Biochemist: The target is an archaeal PRC-barrel domain-containing protein.

Target sequence: MTTRLSRMYGMNIMTDGGKYLGDAQDFIMDVESGEVSRILIEQLPSSKDDAKRVLREKSVQYKNVKSVEDVIIVTKMGGGPVPQ

Starting minibinder sequence: DPITFKELFEYTTNSFKEVFGDKFEKIVDFDLFLGKPGGAIIVIRMSSGKEYWIIIYFKEDEIVIEADEGLDVKKIRELLEKIAEKVKEYLSQ

Predicted starting complex, target first:
């Protein structure tokens, strides 16, 4: 996992419809499950309110990742980063 | 011995229960962010139904802790620092 995540930093993230969402900037790991839960397209800022915004608006759920080759492909934006 | 995710979660839950007793309900979310700086986000729910966000940043030589209004970080500083040290221990293994 760690080796795979280190390769993913900076990769383009696109929808399976070809829409560019951003580049992978960081990863969120859920302590309760022990799994990666989100990819951030923006670094978490040091302000709590801005961090809440970034988690809400500038992340994709890891469960939606379809493939990882030279780019990260996620499923449609309709169900994308909004659900928790 | 390396600490597991389950042990980290249980340690953190028990730490909040010890300080808040029956006023603490549960941890709603506990997330680690792996970048530079790394850190943790903890969302707790109190028996009142109110939820509070706590964010911990591991900057170069310091631990920075912020929380939602209504959660007095200065009053529970020692609790949060112990949790932060456990998180840091986990991230270092």
């Amino acid at each position: 996992m760690t080796t795979r995540l280190s390769r993913m930093y900076g990769m383009n993230i696109m929808t399976d419809g070809g829409k560019y969402l951003g580049d992978a900037q960081d990863f969120i790991m859920d302590v309760e499950s022990g799994e990666v839960s989100r990819i951030l397209i923006e670094q978490l800022p040091s302000s709590k309110d801005d961090a809440k915004r970034v988690l809400r608006e500038k992340s994709v759920q890891y469960k939606n990742v379809k493939s990882v080759e030279d780019v990260i492909i996620v499923t449609k934006m309709g169900g994308g980063p909004v659900p928790q | 011995d390396p600490i597991t995710f389950k042990e980290l979660f249980e340690y953190t839950t028990n730490s909040f229960k010890e300080v808040f007793g029956d006023k603490f309900e549960k941890i709603v979310d506990f997330d680690l962010f792996l970048g530079k700086p790394g850190g943790a986000i903890i969302v707790i729910r109190m028996s009142s139904g109110k939820e509070y966000w706590i964010i911990i940043y591991f900057k170069e030589d310091e631990i920075v802790i912020e929380a939602d209004e209504g959660l007095d970080v200065k009053k529970i500083r020692e609790l949060l620092e112990k949790i932060a040290e456990k998180v840091k221990e986990y991230l270092s293994q």

Structural biologist: All structures and binding effects here are model predictions, so experiments might show something different.

Biochemist: What do the binder changes Phe30Lys and Tyr57Phe do in the first round?

Structural biologist: They are predicted to diminish binding, so the starting design remains the incumbent. Lys30 keeps the backbone pairing with target Val31, but binder Leu8 and Phe9 lose contact with that valine. Phe57, lacking a hydroxyl, gives up hydrogen bonds to the target backbone at Pro45 and Ser46. Either loss could matter.

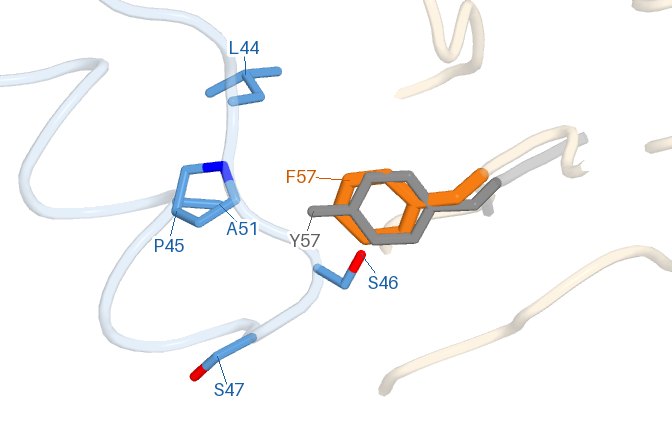
Tyr57Phe near target Pro45 and Ser46, with the old side chain gray, the new one orange and target residues blue. Throughout, dashed lines are the polar contacts of just the one model drawn; the description keeps to bonds found in a majority of the models.

Biochemist: What about Leu34Ile, Trp53Gln, Glu66Ser and Asp68Asn?

Structural biologist: Predicted affinity decreases sharply, and no reliable complex emerges. In the incumbent, Leu34 rests on target Phe27, Trp53 covers target Lys48, Lys52 and Leu55, Glu66 bonds to the Lys48 backbone, and Asp68 forms salt bridges with both lysines. Removing aromatic cover and negative charge together plausibly undermines this patch.

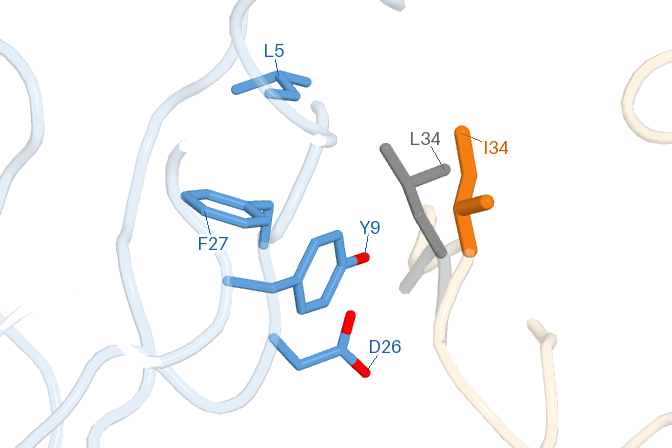
Leu34Ile overlaid on the incumbent's pose, near target Asp26 and Phe27.

Biochemist: And Asp31Thr, Lys36Tyr, Ile41Gln and Ala67Ser?

Structural biologist: These are predicted to diminish binding greatly, leaving the binder's placement uncertain. Its Asp31 originally touches target Ile28, while its Lys36 and Ala67 make little contact. I suspect polar glutamine suits target Leu44 and Leu55 less well than the second strand's Ile41 does, but that change isn't isolated.

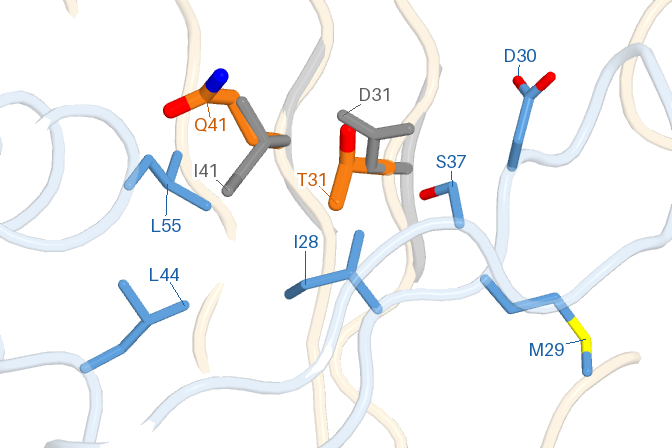
Asp31Thr and Ile41Gln overlaid on the incumbent's pose, with target Ile28, Leu44 and Leu55.

Biochemist: How do Phe30Glu and Gly35Lys fare?

Structural biologist: Predicted affinity decreases steeply, with no dependable pose. Glutamate would put a charge where Phe30 meets the target's hydrophobic Val31. Lysine might strain the loop where Gly35 makes a backbone hydrogen bond to target Asp26.

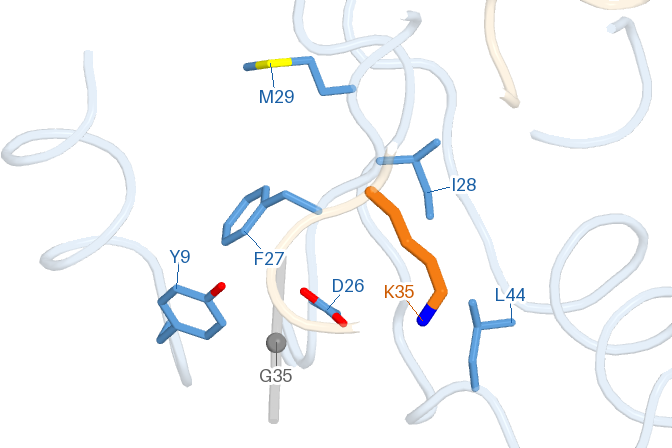
Gly35Lys superimposed on the incumbent's pose, near target Tyr9 and Asp26.

Biochemist: What happens with Phe33Leu and Ile55Leu?

Structural biologist: This pair is predicted to boost binding greatly and gives a new incumbent. On the first strand, Leu33 keeps the contact with target Leu44 and adds Ile28. On the third, binder Leu55 meets target Ser46 instead of Lys48. Hydrogen bonds from binder Leu34 to target Asp26 and binder Tyr57 to target Pro45 disappear. A snugger hydrophobic fit may outweigh that, though neither change can claim sole credit.

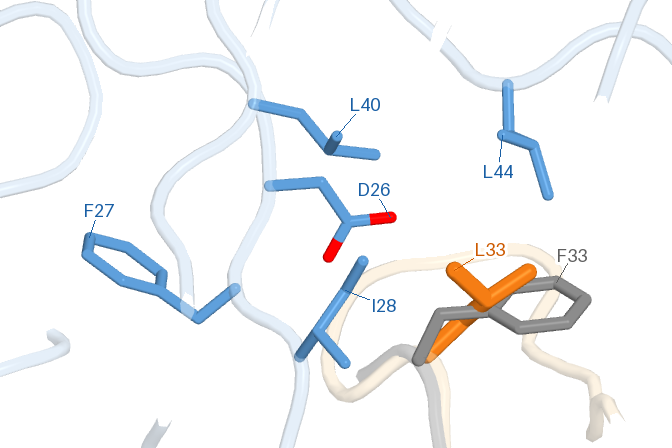
Phe33Leu with target Ile28 and Leu44.

Biochemist: From there, what do Leu8Ala and Leu33Met do?

Structural biologist: They bring a large decrease in predicted affinity. On the first helix, Ala8 no longer reaches target Val31, and Met33 retains target Leu44 but loses Ile28. Thinner hydrophobic packing at both sites is a likely cause.

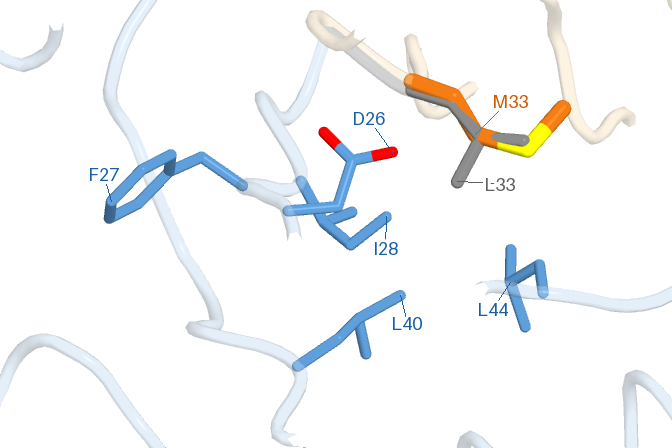
Leu33Met beside target Ile28 and Leu44.

Biochemist: And Leu33Glu with Ala67Pro?

Structural biologist: Predicted affinity decreases markedly. Glu33 gains a hydrogen bond to the target's Leu44 backbone but brings negative charge close to target Asp26. Proline may distort the fourth strand: the neighboring Glu66 loses its hydrogen bond to target Lys48, and Asp68 its salt bridge to target Lys52.

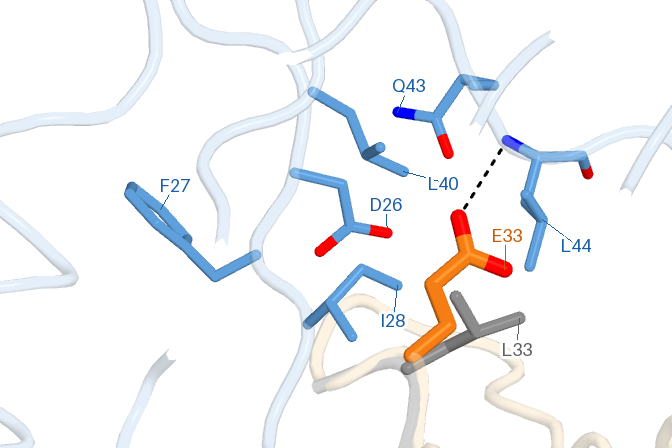
Leu33Glu among target Asp26, Ile28 and Leu44.

Biochemist: What follows from Phe9His and Trp53Gln?

Structural biologist: They are predicted to diminish binding severely, and the binder can't be placed reliably. Its Phe9 normally lies against target Val31 and Glu32, and its Trp53 against the target helix. Smaller, more polar replacements probably cover both surfaces poorly.

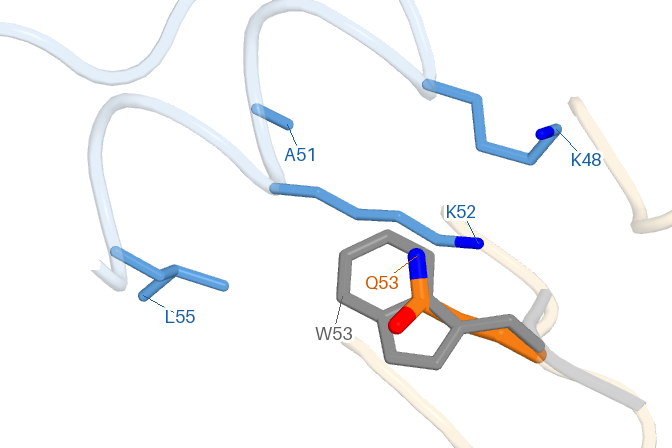
Trp53Gln overlaid on the incumbent's pose, with target Lys48, Lys52 and Leu55.

Biochemist: How about Phe30Trp and Leu55His?

Structural biologist: Predicted affinity decreases greatly, and the pose shifts. The old contacts with target Val31 and Ser46 vanish, neither new residue finds a steady partner, and binder Phe9 also leaves target Val31. Tryptophan may be too bulky here, though histidine could share the blame.

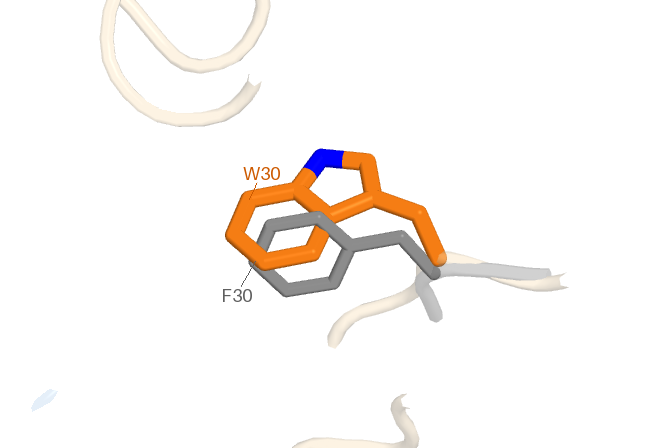
Phe30Trp, with the incumbent superimposed on the variant's pose.

Biochemist: What about Phe5Ile, Gly35Pro, Lys36Glu and Trp53Phe?

Structural biologist: The set is predicted to diminish binding. Pro35, which has no amide hydrogen, loses the backbone bond to target Asp26, a residue that binder Glu36 only grazes. Ile5 trades target Glu32 and Ser33 for Val31. Phe53 preserves tryptophan's contacts, so the cost probably lies elsewhere.

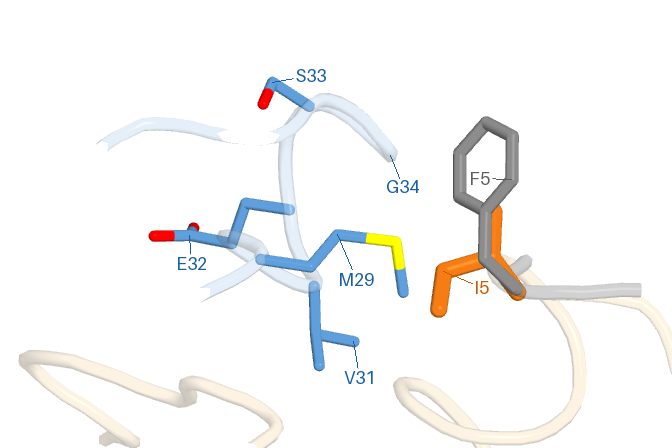
Phe5Ile beside the target segment from Val31 to Gly34.

Biochemist: And Asp31Trp with Leu34Phe?

Structural biologist: Predicted affinity decreases. Trp31 removes a like-charge pairing with target Asp30 and adds packing there and on target Leu55. Phe34 keeps leucine's contacts, reaches target Leu5, and hydrogen-bonds through its backbone to target Tyr9 and Asp26. These apparent gains don't explain the result.

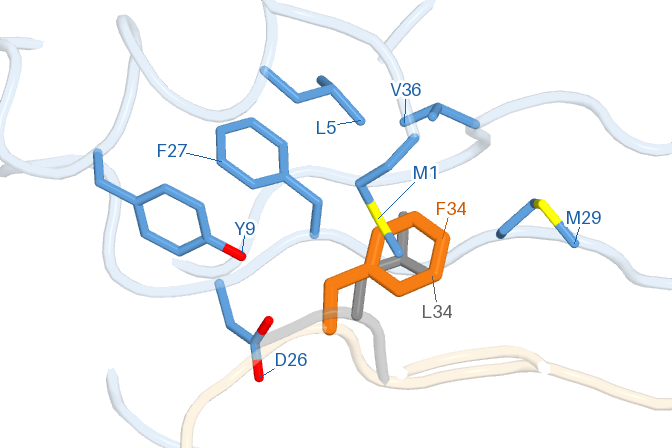
Leu34Phe with target Leu5, Tyr9, Phe27 and Met29.

Biochemist: What do Asp31Tyr, Leu32Tyr, Gly35His and Lys59Ser give?

Structural biologist: A steep decrease in predicted affinity. Both tyrosines retain the earlier packing, His35 adds contact with target Tyr9, and Ser59 loses only a glancing touch on target Ser46. Binder Phe5 and Leu55 switch some partners, but the contacts offer no clear reason for so large an effect.

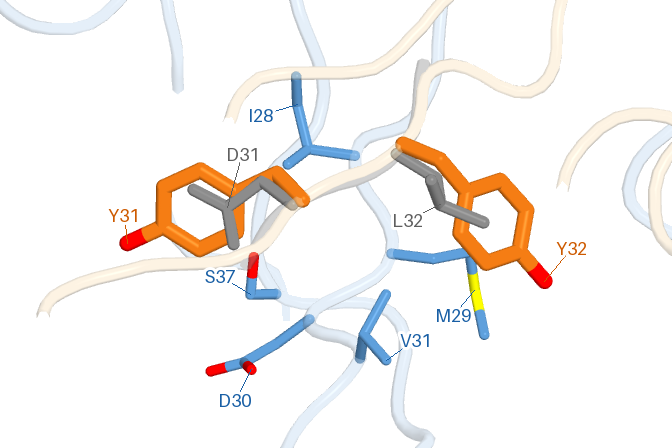
Leu32Tyr and Asp31Tyr along target Ile28 to Val31.

Biochemist: How does the round with Phe5Asp, Leu33Gly, Lys36Gln and Asp68Pro go?

Structural biologist: It is predicted to diminish binding drastically, with no trustworthy pose. The changes remove the ring lying on target Glu32 to Gly34, the side chain spanning target Ile28 and Leu44, and the charge pairing with target Lys48 and Lys52. Any of these could contribute; binder Lys36 has little contact to lose.

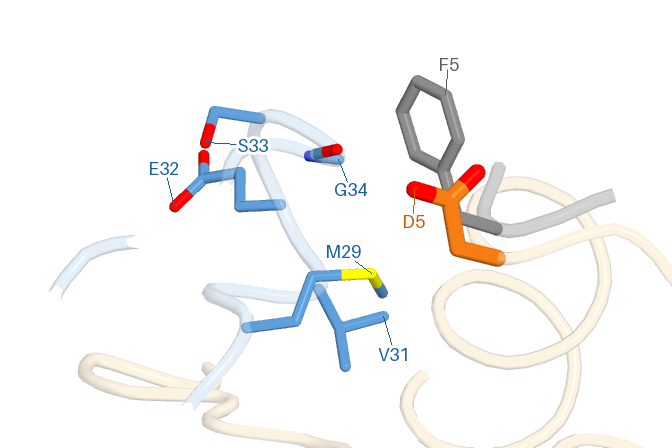
Phe5Asp overlaid on the incumbent's pose, near target Glu32, Ser33 and Gly34.

Biochemist: And Phe30Val with Tyr90Arg?

Structural biologist: Predicted affinity decreases sharply, and the binder docks differently. Val30 loses the pairing with target Val31 and merely brushes target Ser6. On the second helix, Arg90 loses tyrosine's contact with target Met29. Both original rings may help hold the binder in register.

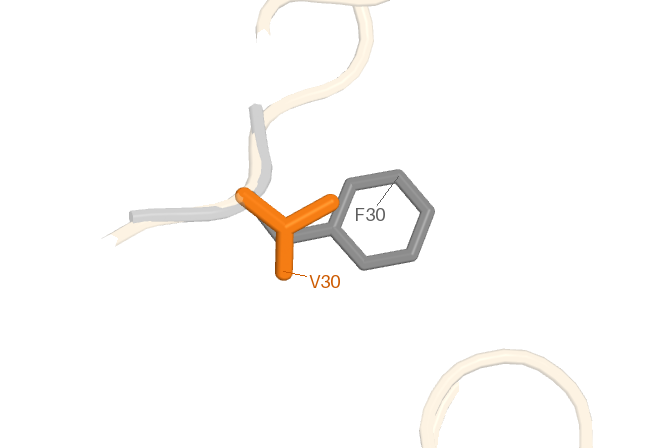
Phe30Val, with the incumbent overlaid on the variant's pose.

Biochemist: What about Phe5Tyr and Leu33Ile?

Structural biologist: Predicted affinity increases, and both changes carry forward. Tyr5 adds packing on target Val31 and a hydrogen bond to the target's Ser33 backbone. Ile33 keeps target Leu44 but loses Ile28. The new hydrogen bond is a tempting explanation, but the changes arrive together.

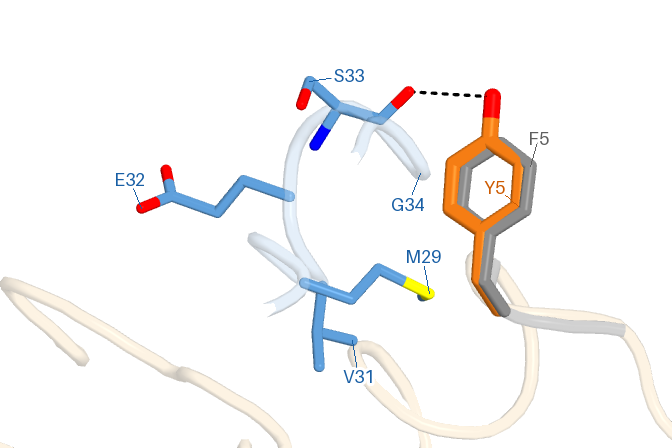
Phe5Tyr near target Val31 and Ser33.

Biochemist: What happens with Tyr5Phe and Asp29Ser?

Structural biologist: Predicted affinity is essentially unchanged, so the incumbent stays. Phe5 keeps the packing without the bond to target Ser33, and binder position 29 has no lasting contact either way. This suggests the hydroxyl matters little and Ile33 may have helped in the previous round.

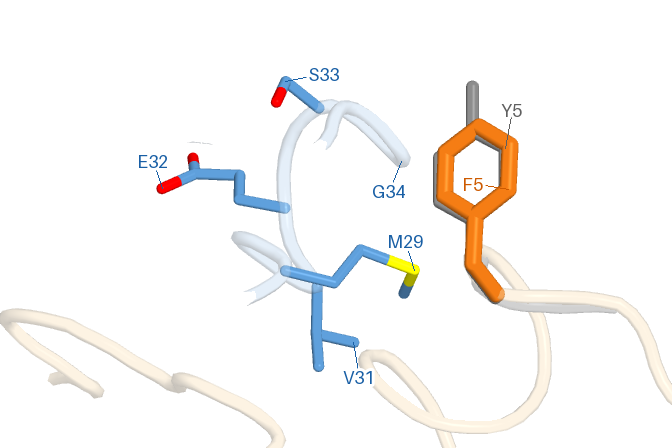
Tyr5Phe alongside target Val31 to Gly34.

Biochemist: And Phe9Tyr, Ile33Leu, Trp53Phe and Tyr57Lys?

Structural biologist: Together they are predicted to boost binding, and this variant becomes the incumbent. Tyr9 and Phe53 preserve the aromatic contacts, while Leu33 regains target Ile28. Lys57 keeps a hydrogen bond to the target's Leu44 backbone but leaves Ser46. Binder Gly35 also gains a backbone bond to target Tyr9, and binder Ile41 meets target Leu44. The sheet may sit better overall, with no single change demonstrably responsible.

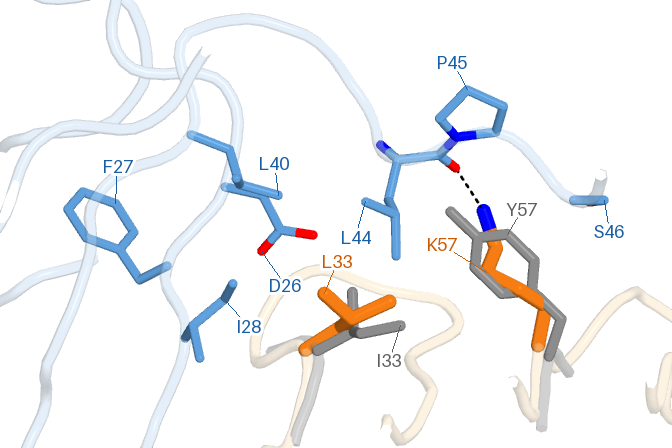
Ile33Leu and Tyr57Lys with target Ile28, Leu44 and Ser46.

Biochemist: How do Asp29Gly, Phe30Asn, Asp31Asn and Leu55Phe fare?

Structural biologist: Predicted affinity decreases greatly, and no convincing complex forms. Asparagine replaces the ring against target Val31, while glycine may loosen the first strand, whose Asp31 touches target Ile28. Phenylalanine could also crowd the spot where binder Leu55 meets target Ser46.

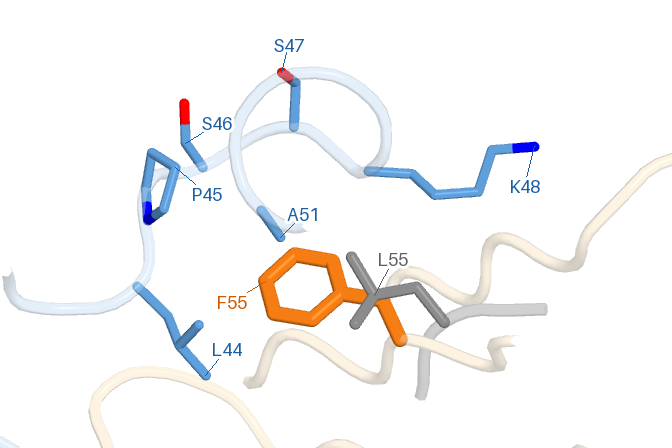
Leu55Phe near target Ser46, Ser47 and Lys48.

Biochemist: What about Tyr5His and Phe30Met?

Structural biologist: Predicted affinity holds about level, and the incumbent is retained. His5 keeps most of the packing and hydrogen-bonds to the target backbone at Val31, Glu32 and Gly34 instead of Ser33. Met30 preserves both pairing and packing with target Val31, suggesting that a flexible hydrophobic side chain can replace the ring.

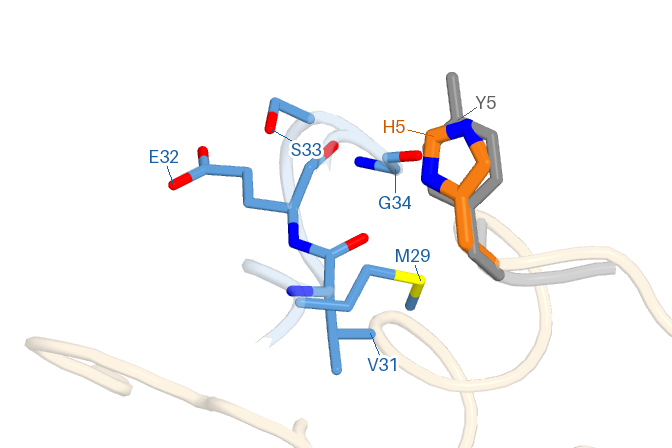
Tyr5His with target Val31, Glu32 and Gly34.

Biochemist: Which design ranks highest overall?

Structural biologist: The one from round seventeen, with far higher predicted affinity than the start. It carries Phe5Tyr, Phe9Tyr, Phe33Leu, Trp53Phe, Ile55Leu and Tyr57Lys.

Its sequence: DPITYKELYEYTTNSFKEVFGDKFEKIVDFDLLLGKPGGAIIVIRMSSGKEYFILIKFKEDEIVIEADEGLDVKKIRELLEKIAEKVKEYLSQ

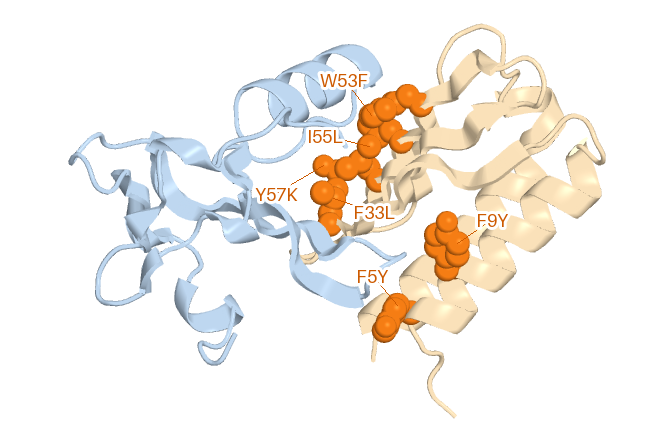
The whole final complex, with the target pale blue, the binder pale orange and side chains that differ from the start as orange spheres.

Biochemist: So what does this target want from a binder?

Structural biologist: The predictions favor backbone pairing of binder positions 30, 32 and 34 with target Val31, Met29 and Phe27, supported by hydrophobic side chains: phenylalanine or methionine at 30, leucine at 32 and 34, and leucine or isoleucine at 33, followed by glycine at 35. On the binder's helices, they favor a ring at 5, leucine at 8, phenylalanine or tyrosine at 9, and tyrosine at 90, covering the target from Met29 to Gly34.

Facing the target's Leu44 to Leu55 stretch, the preferred binder has isoleucine at 41, an aromatic at 53, leucine at 55, a hydrogen-bond donor at 57, and acids at 66 and 68.

Because the changes come in groups, individual preferences remain inferences. Still, the predictions argue against charged or small polar residues at the hydrophobic positions, valine or tryptophan at 30, proline in the contacting strands and loops, and extra bulk along positions 31 to 35, even when it adds contacts.